The target is a DUF192 domain-containing protein, with the sequence: MELRCNNRIISDDVKLCNGASKIKGLMFSGKLKDNEGLILSNSSSIHMLFVFQKIDVVWLNKNKIVIDKKEDVKPFSLLIKPKVKADYVIELPPGKAKLFKSGNKVYFR

The starting design is a 93-residue minibinder: HEEEERVRRFKELLVRGIDSFLKLIRIYLEQHGDDDEETARDVRKAEEELKRIKRIIQNEDLTLEDLRKISKKLGKIAMAVLMKIYVKIFEEN

The site is largely hydrophobic. A target helix supplies A20, K22, I23 and K24, and loops present M27, F28, L49, F50, F52, F76, L78 and L79, along with a polar stretch from N42 to S45. Binder helix 1 lies against target L49, F50, F52, F76 and L78, while helix 3 runs from target F28 past I23 to S45. All structures and binding effects here are predicted by computation, and none has been measured at the bench.

Trial 1 makes the binder changes D35→E and G75→A, which are predicted to leave binding much as it is. Position 35 has no stable contact with the target in either form. On helix 3, the alanine methyl rests on target F28, which glycine only grazes, but this brings no clear benefit. The starting design remains the current lead.

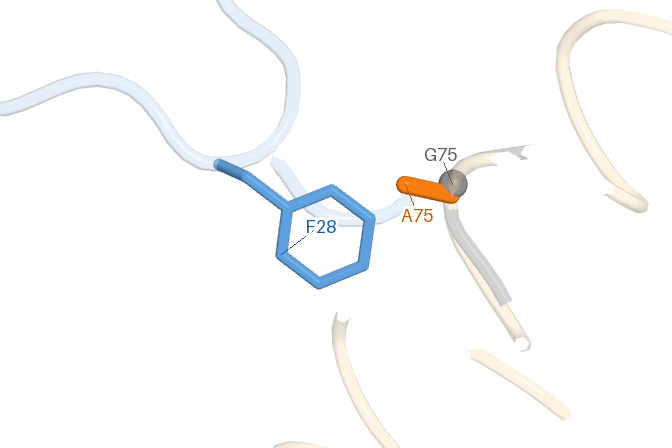
G75→A beside target F28, with the old residue in gray, the new side chain in orange and the target in blue. The close-ups each come from a single predicted structure, whose polar contacts are dashed; a bond that most other predictions lack is treated as absent in the text.

Trial 2, S20→E on helix 1, has no appreciable predicted effect and is dropped. Serine hydrogen-bonds to the backbone of target F76 and touches target L78. Glutamate trades both for packing against F76, and binder L82 loses target L49.

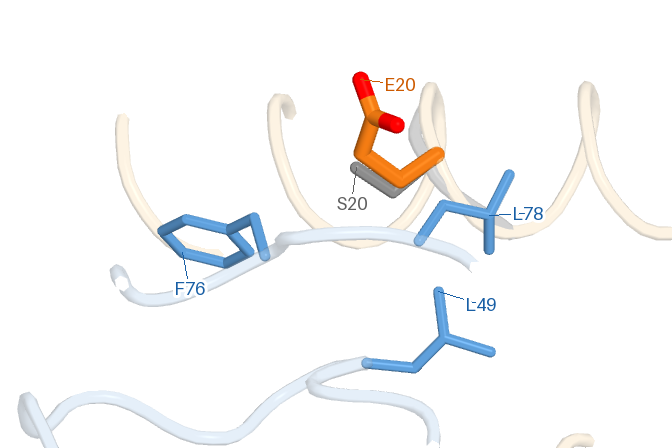
S20→E with target L49, F76 and L78.

In trial 3, L14→E and L74→Y together are predicted to impair binding. Tyrosine on helix 3 keeps the leucine's contact with target F50 and adds F28, while glutamate on helix 1 gives up a light touch on both rings. Helix 1 gains some packing elsewhere, but binder S71 leaves target F28, and binder A78 and M79 leave target M27. A charge near the aromatic patch or extra bulk under helix 3 could be responsible, and neither change is kept.

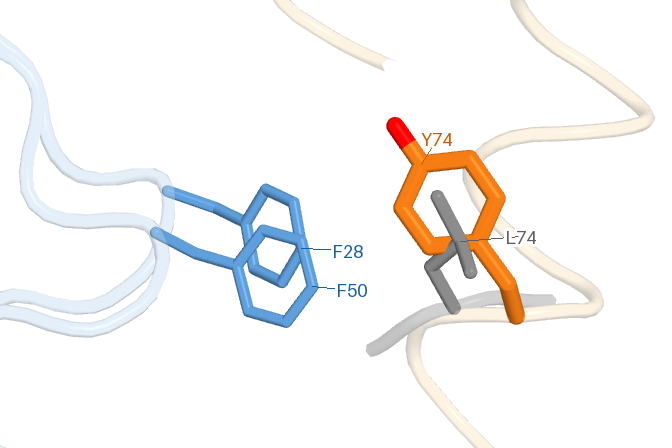
L74→Y with target F28 and F50.

Trial 4 pairs I89→M with N93→Q and is predicted to improve binding. Near the end of helix 3, methionine settles on target L79, which isoleucine hardly reaches. The terminal glutamine turns glancing contacts into a backbone hydrogen bond to target S45 and a hydrogen bond to target K81. Binder F90 adds a main-chain bond to target S44, and binder K23 and L24 pick up target L78 and L79, respectively. Longer reach plausibly helps, though the two contributions cannot be separated. This becomes the current lead.

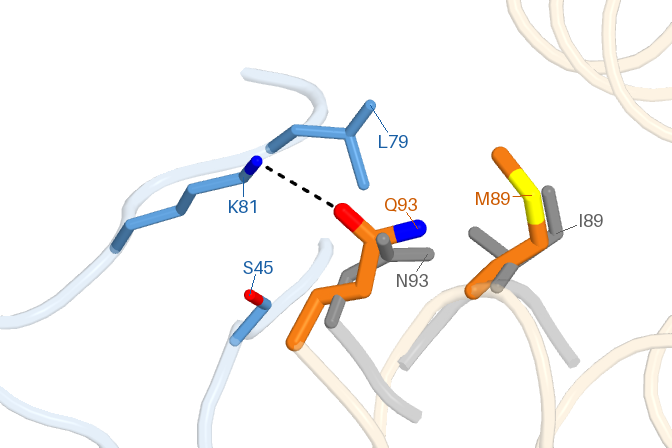
I89→M and N93→Q with target S45, L79 and K81.

With S71→M in trial 5, predicted binding holds steady. Both side chains lie against target F28 from helix 3, so the larger one finds no new partner, although binder L24 gains target L49. Serine stays.

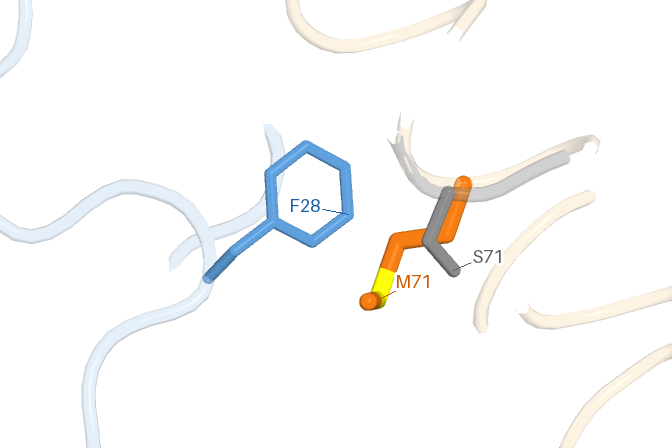
S71→M beside target F28.

Trial 6 combines S71→Y and E91→D, and is predicted to impair binding severely. Tyrosine keeps target F28, hydrogen-bonds to its backbone and reaches target F52. The shorter aspartate retains the salt bridge to target K22 but loses the hydrogen bond and packing with target N42. Among other shifts, binder Y86 loses its bond to target S43 and binder I18 comes off target F50. The tyrosine's local gains seem outweighed by a wider disturbance, and the pair is discarded.

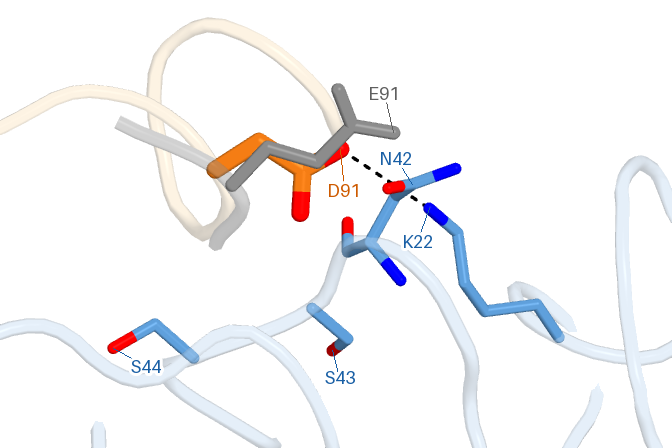
E91→D with target K22, N42, S43 and S44.

G75→L, alone in trial 7, is predicted to improve binding. Where glycine merely skims target F28, leucine lies against target K24, M27 and F28. Binder L14 also gains target F28, while binder M79 gives up target M27. The likely explanation is that leucine fills a hydrophobic gap too large for alanine, and it also suits a helix better than glycine does. It joins the current lead.

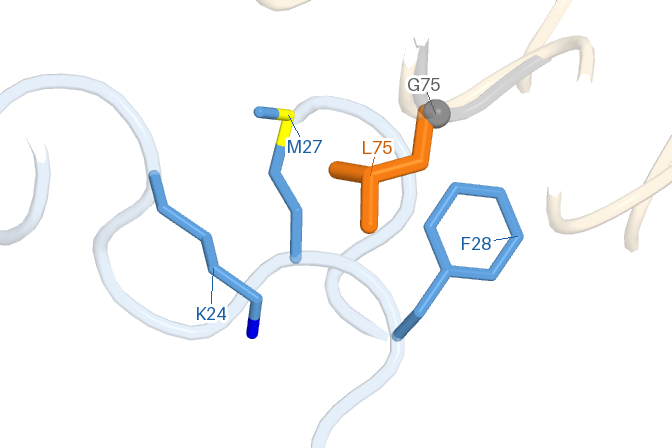
G75→L with target K24, M27 and F28.

Trial 8 introduces M83→E on helix 3, with little predicted difference. Glutamate touches target I23 as methionine does, presumably through its aliphatic stem. The change is not carried forward.

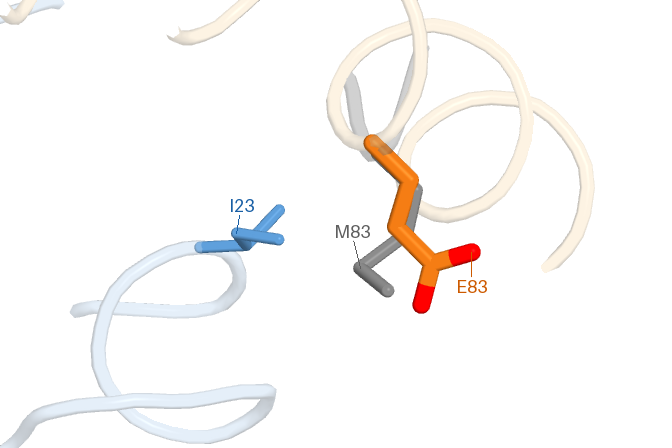
M83→E beside target I23.

The helix 1 changes of trial 9, S20→V and I27→L, are predicted to be neutral together. Valine cannot make serine's hydrogen bond to the target F76 backbone, and instead contacts target L49, F76 and L78. Meanwhile, position 27 loosens its hold on target L79, and binder L24 and M89 lose that residue too. Gains and losses may cancel, and the current lead stands.

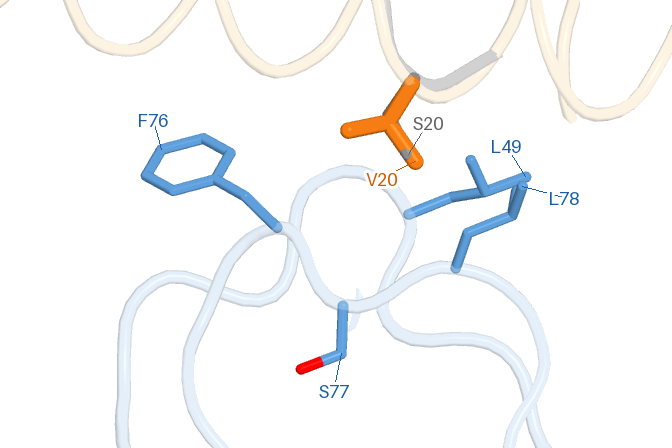
S20→V with target L49, F76, S77 and L78.

Trial 10, K73→R, leaves predicted binding essentially unchanged and is set aside. The position is on helix 3, but neither basic side chain engages the target consistently.

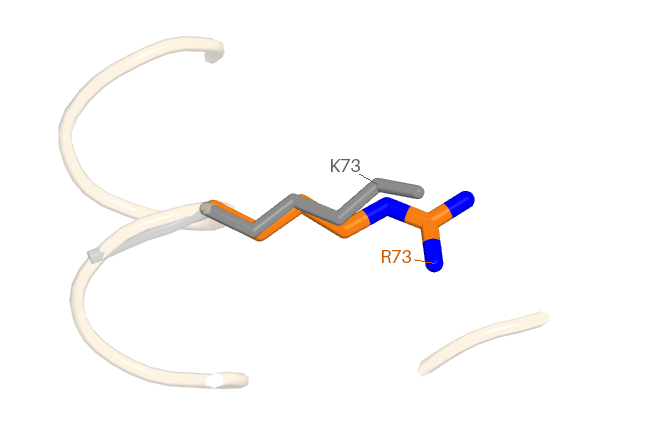
K73→R, with no target residue near enough to draw.

In trial 11, A78→V and Y86→W on helix 3 are predicted to impair binding. Valine keeps target M27 and adds F50. Tryptophan keeps target I23 and reaches H47, but forfeits tyrosine's packing on target K22 and its hydrogen bond to target S43. Binder L14, I27 and L75 also shed contacts. The missing hydroxyl is a reasonable suspect, as is crowding at either position. Neither change is retained.

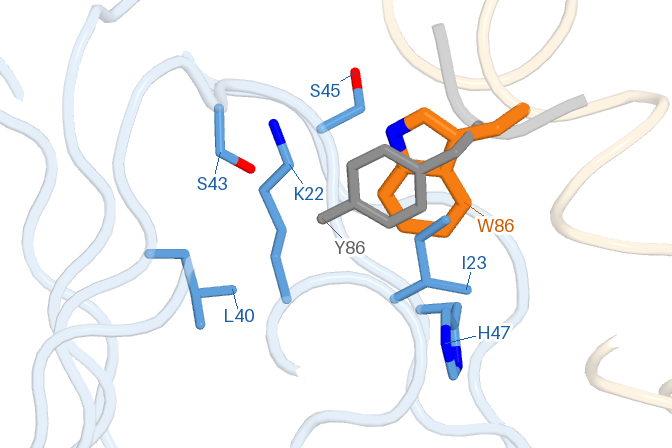
Y86→W among target K22, I23, L40, S43, S45 and H47.

Trial 12 makes L75→A and F90→Y, and predicted binding stays about level. Alanine holds target F28 but no longer reaches K24 or M27. Tyrosine preserves the ring's packing on target S45, I46, H47 and L79, and bonds to the target L78 backbone, while the main-chain bonds to target S44 and S45 disappear. Given leucine's earlier benefit, the tyrosine may be compensating, but the contacts do not settle this. The current lead keeps L75 and F90.

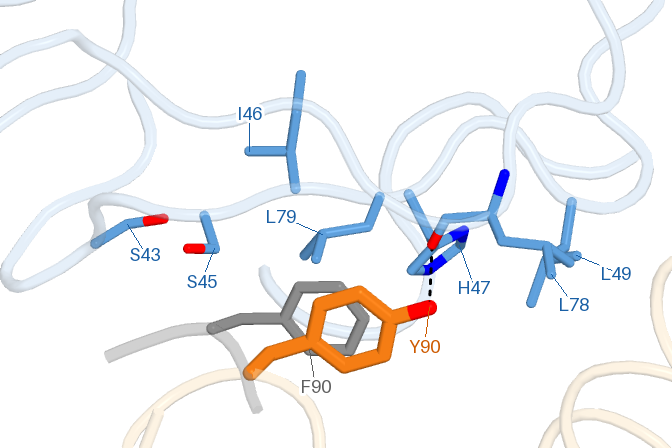
F90→Y with target residues including S45, I46, H47, L78 and L79.

Trial 13 couples F90→Y with E91→D, for no clear predicted shift, and is not adopted. Tyrosine makes the same exchange of hydrogen bonds, while aspartate loses the salt bridge to target K22 and only brushes target N42. Aspartate is therefore tolerable in this setting, which casts suspicion on S71→Y in trial 6 without isolating it.

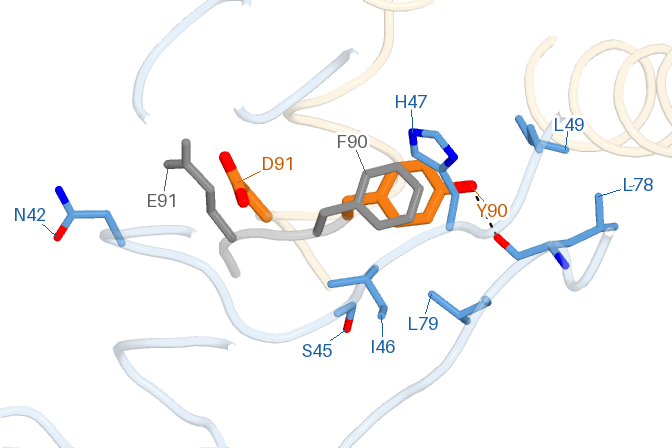
F90→Y and E91→D with target residues including N42, S45, H47 and L78.

For L24→F and Y86→R in trial 14, the prediction is sharply impaired binding. On helix 1, phenylalanine meets target L49 in place of L78 and L79. Arginine still touches target I23, but loses the bond to target S43 and brings its positive charge close to target K22. Both repulsion and displaced helix 1 packing could contribute, and the pair is rejected.

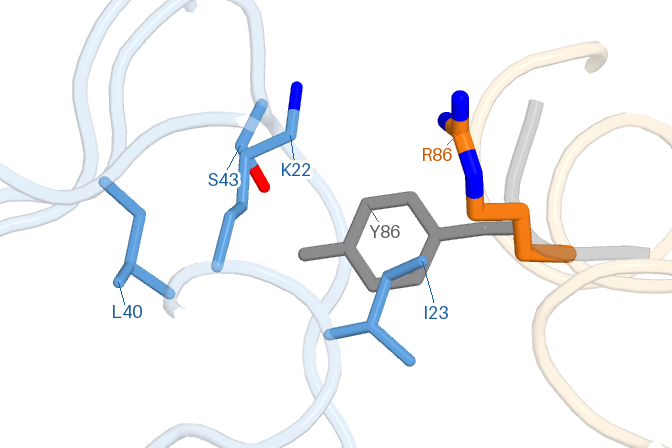
Y86→R with target K22, I23, L40 and S43.

H32→Y, in trial 15, is predicted neither to improve nor to impair binding. This helix 1 position makes no lasting contact with the target through either ring, and histidine stays.

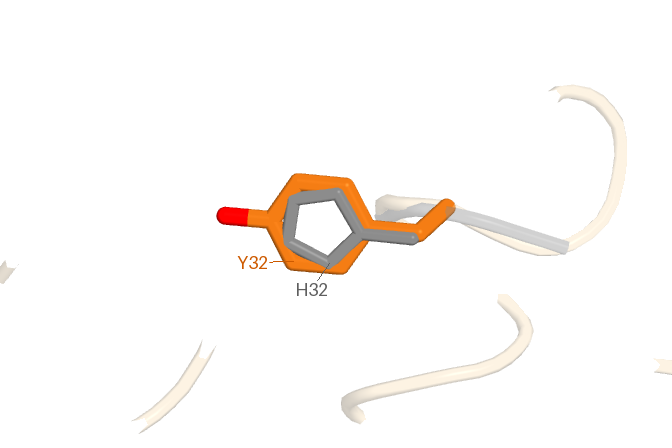
H32→Y, with no target residue close enough to show.

Trial 16 brings H1→N and V43→L, which are predicted to improve binding. Neither the N-terminal residue nor position 43 on helix 2 holds a target contact before or after, and binder L82 actually loses target L49. The contacts do not explain the gain, and an effect on the binder's own fold is only a guess. Both changes enter the current lead.

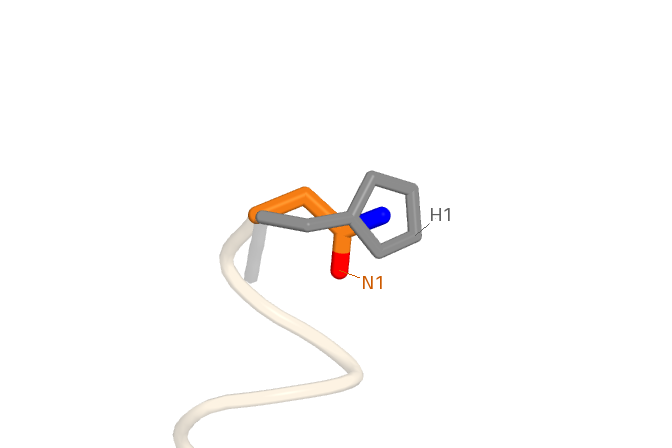
H1→N, with no target residue within drawing range.

Trial 17 tests H32→Y with I85→V, and predicted binding is about the same. Neither position engages the target steadily in either form, though binder L24 slips off target L49. The current lead is unchanged.

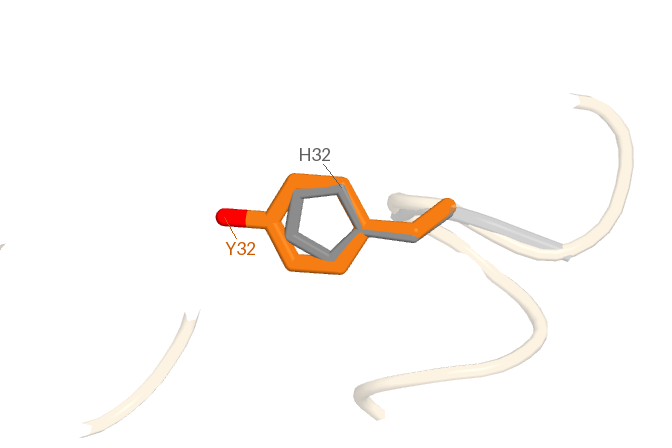
H32→Y, with the target too distant to be drawn.

The best design is that of trial 16, which carries H1→N, V43→L, G75→L, I89→M and N93→Q. It is predicted to bind far better than the starting design, and its interface is modelled with confidence. Its sequence is: NEEEERVRRFKELLVRGIDSFLKLIRIYLEQHGDDDEETARDLRKAEEELKRIKRIIQNEDLTLEDLRKISKKLLKIAMAVLMKIYVKMFEEQ

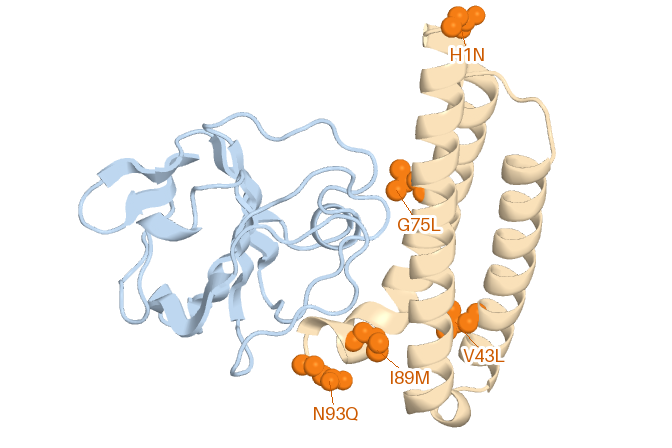
The final complex, with the target in pale blue, the binder in pale orange and side chains that differ from the start as orange spheres.

The predictions favor a broad hydrophobic face on two helices, with polar contacts toward the C-terminus. On helix 1, binder L13, L14, I18, F21, L24 and I27 cover the target's loop phenylalanines and leucines. On helix 3, binder L74, L75, A78, M79 and L82 cover the target helix and M27, F28 and F50, with leucine at 75 the only gain traced to a single change. Further along, the favored arrangement has tyrosine at 86 bonding to target S43, an aromatic ring at 90 against target I46 and H47, and the pair M89 and Q93 reaching target L79, S45 and K81. Binder E91 pairs with target K22, though that salt bridge appears dispensable in at least one setting, and positions 20 and 83 accept some variety.

The warnings all come from paired changes, so they are tentative. The predictions disfavor designs with added bulk at binder 24, 74 or 78, tyrosine at 71, an acid at 14, or a replacement for Y86, especially one that puts positive charge beside target K22.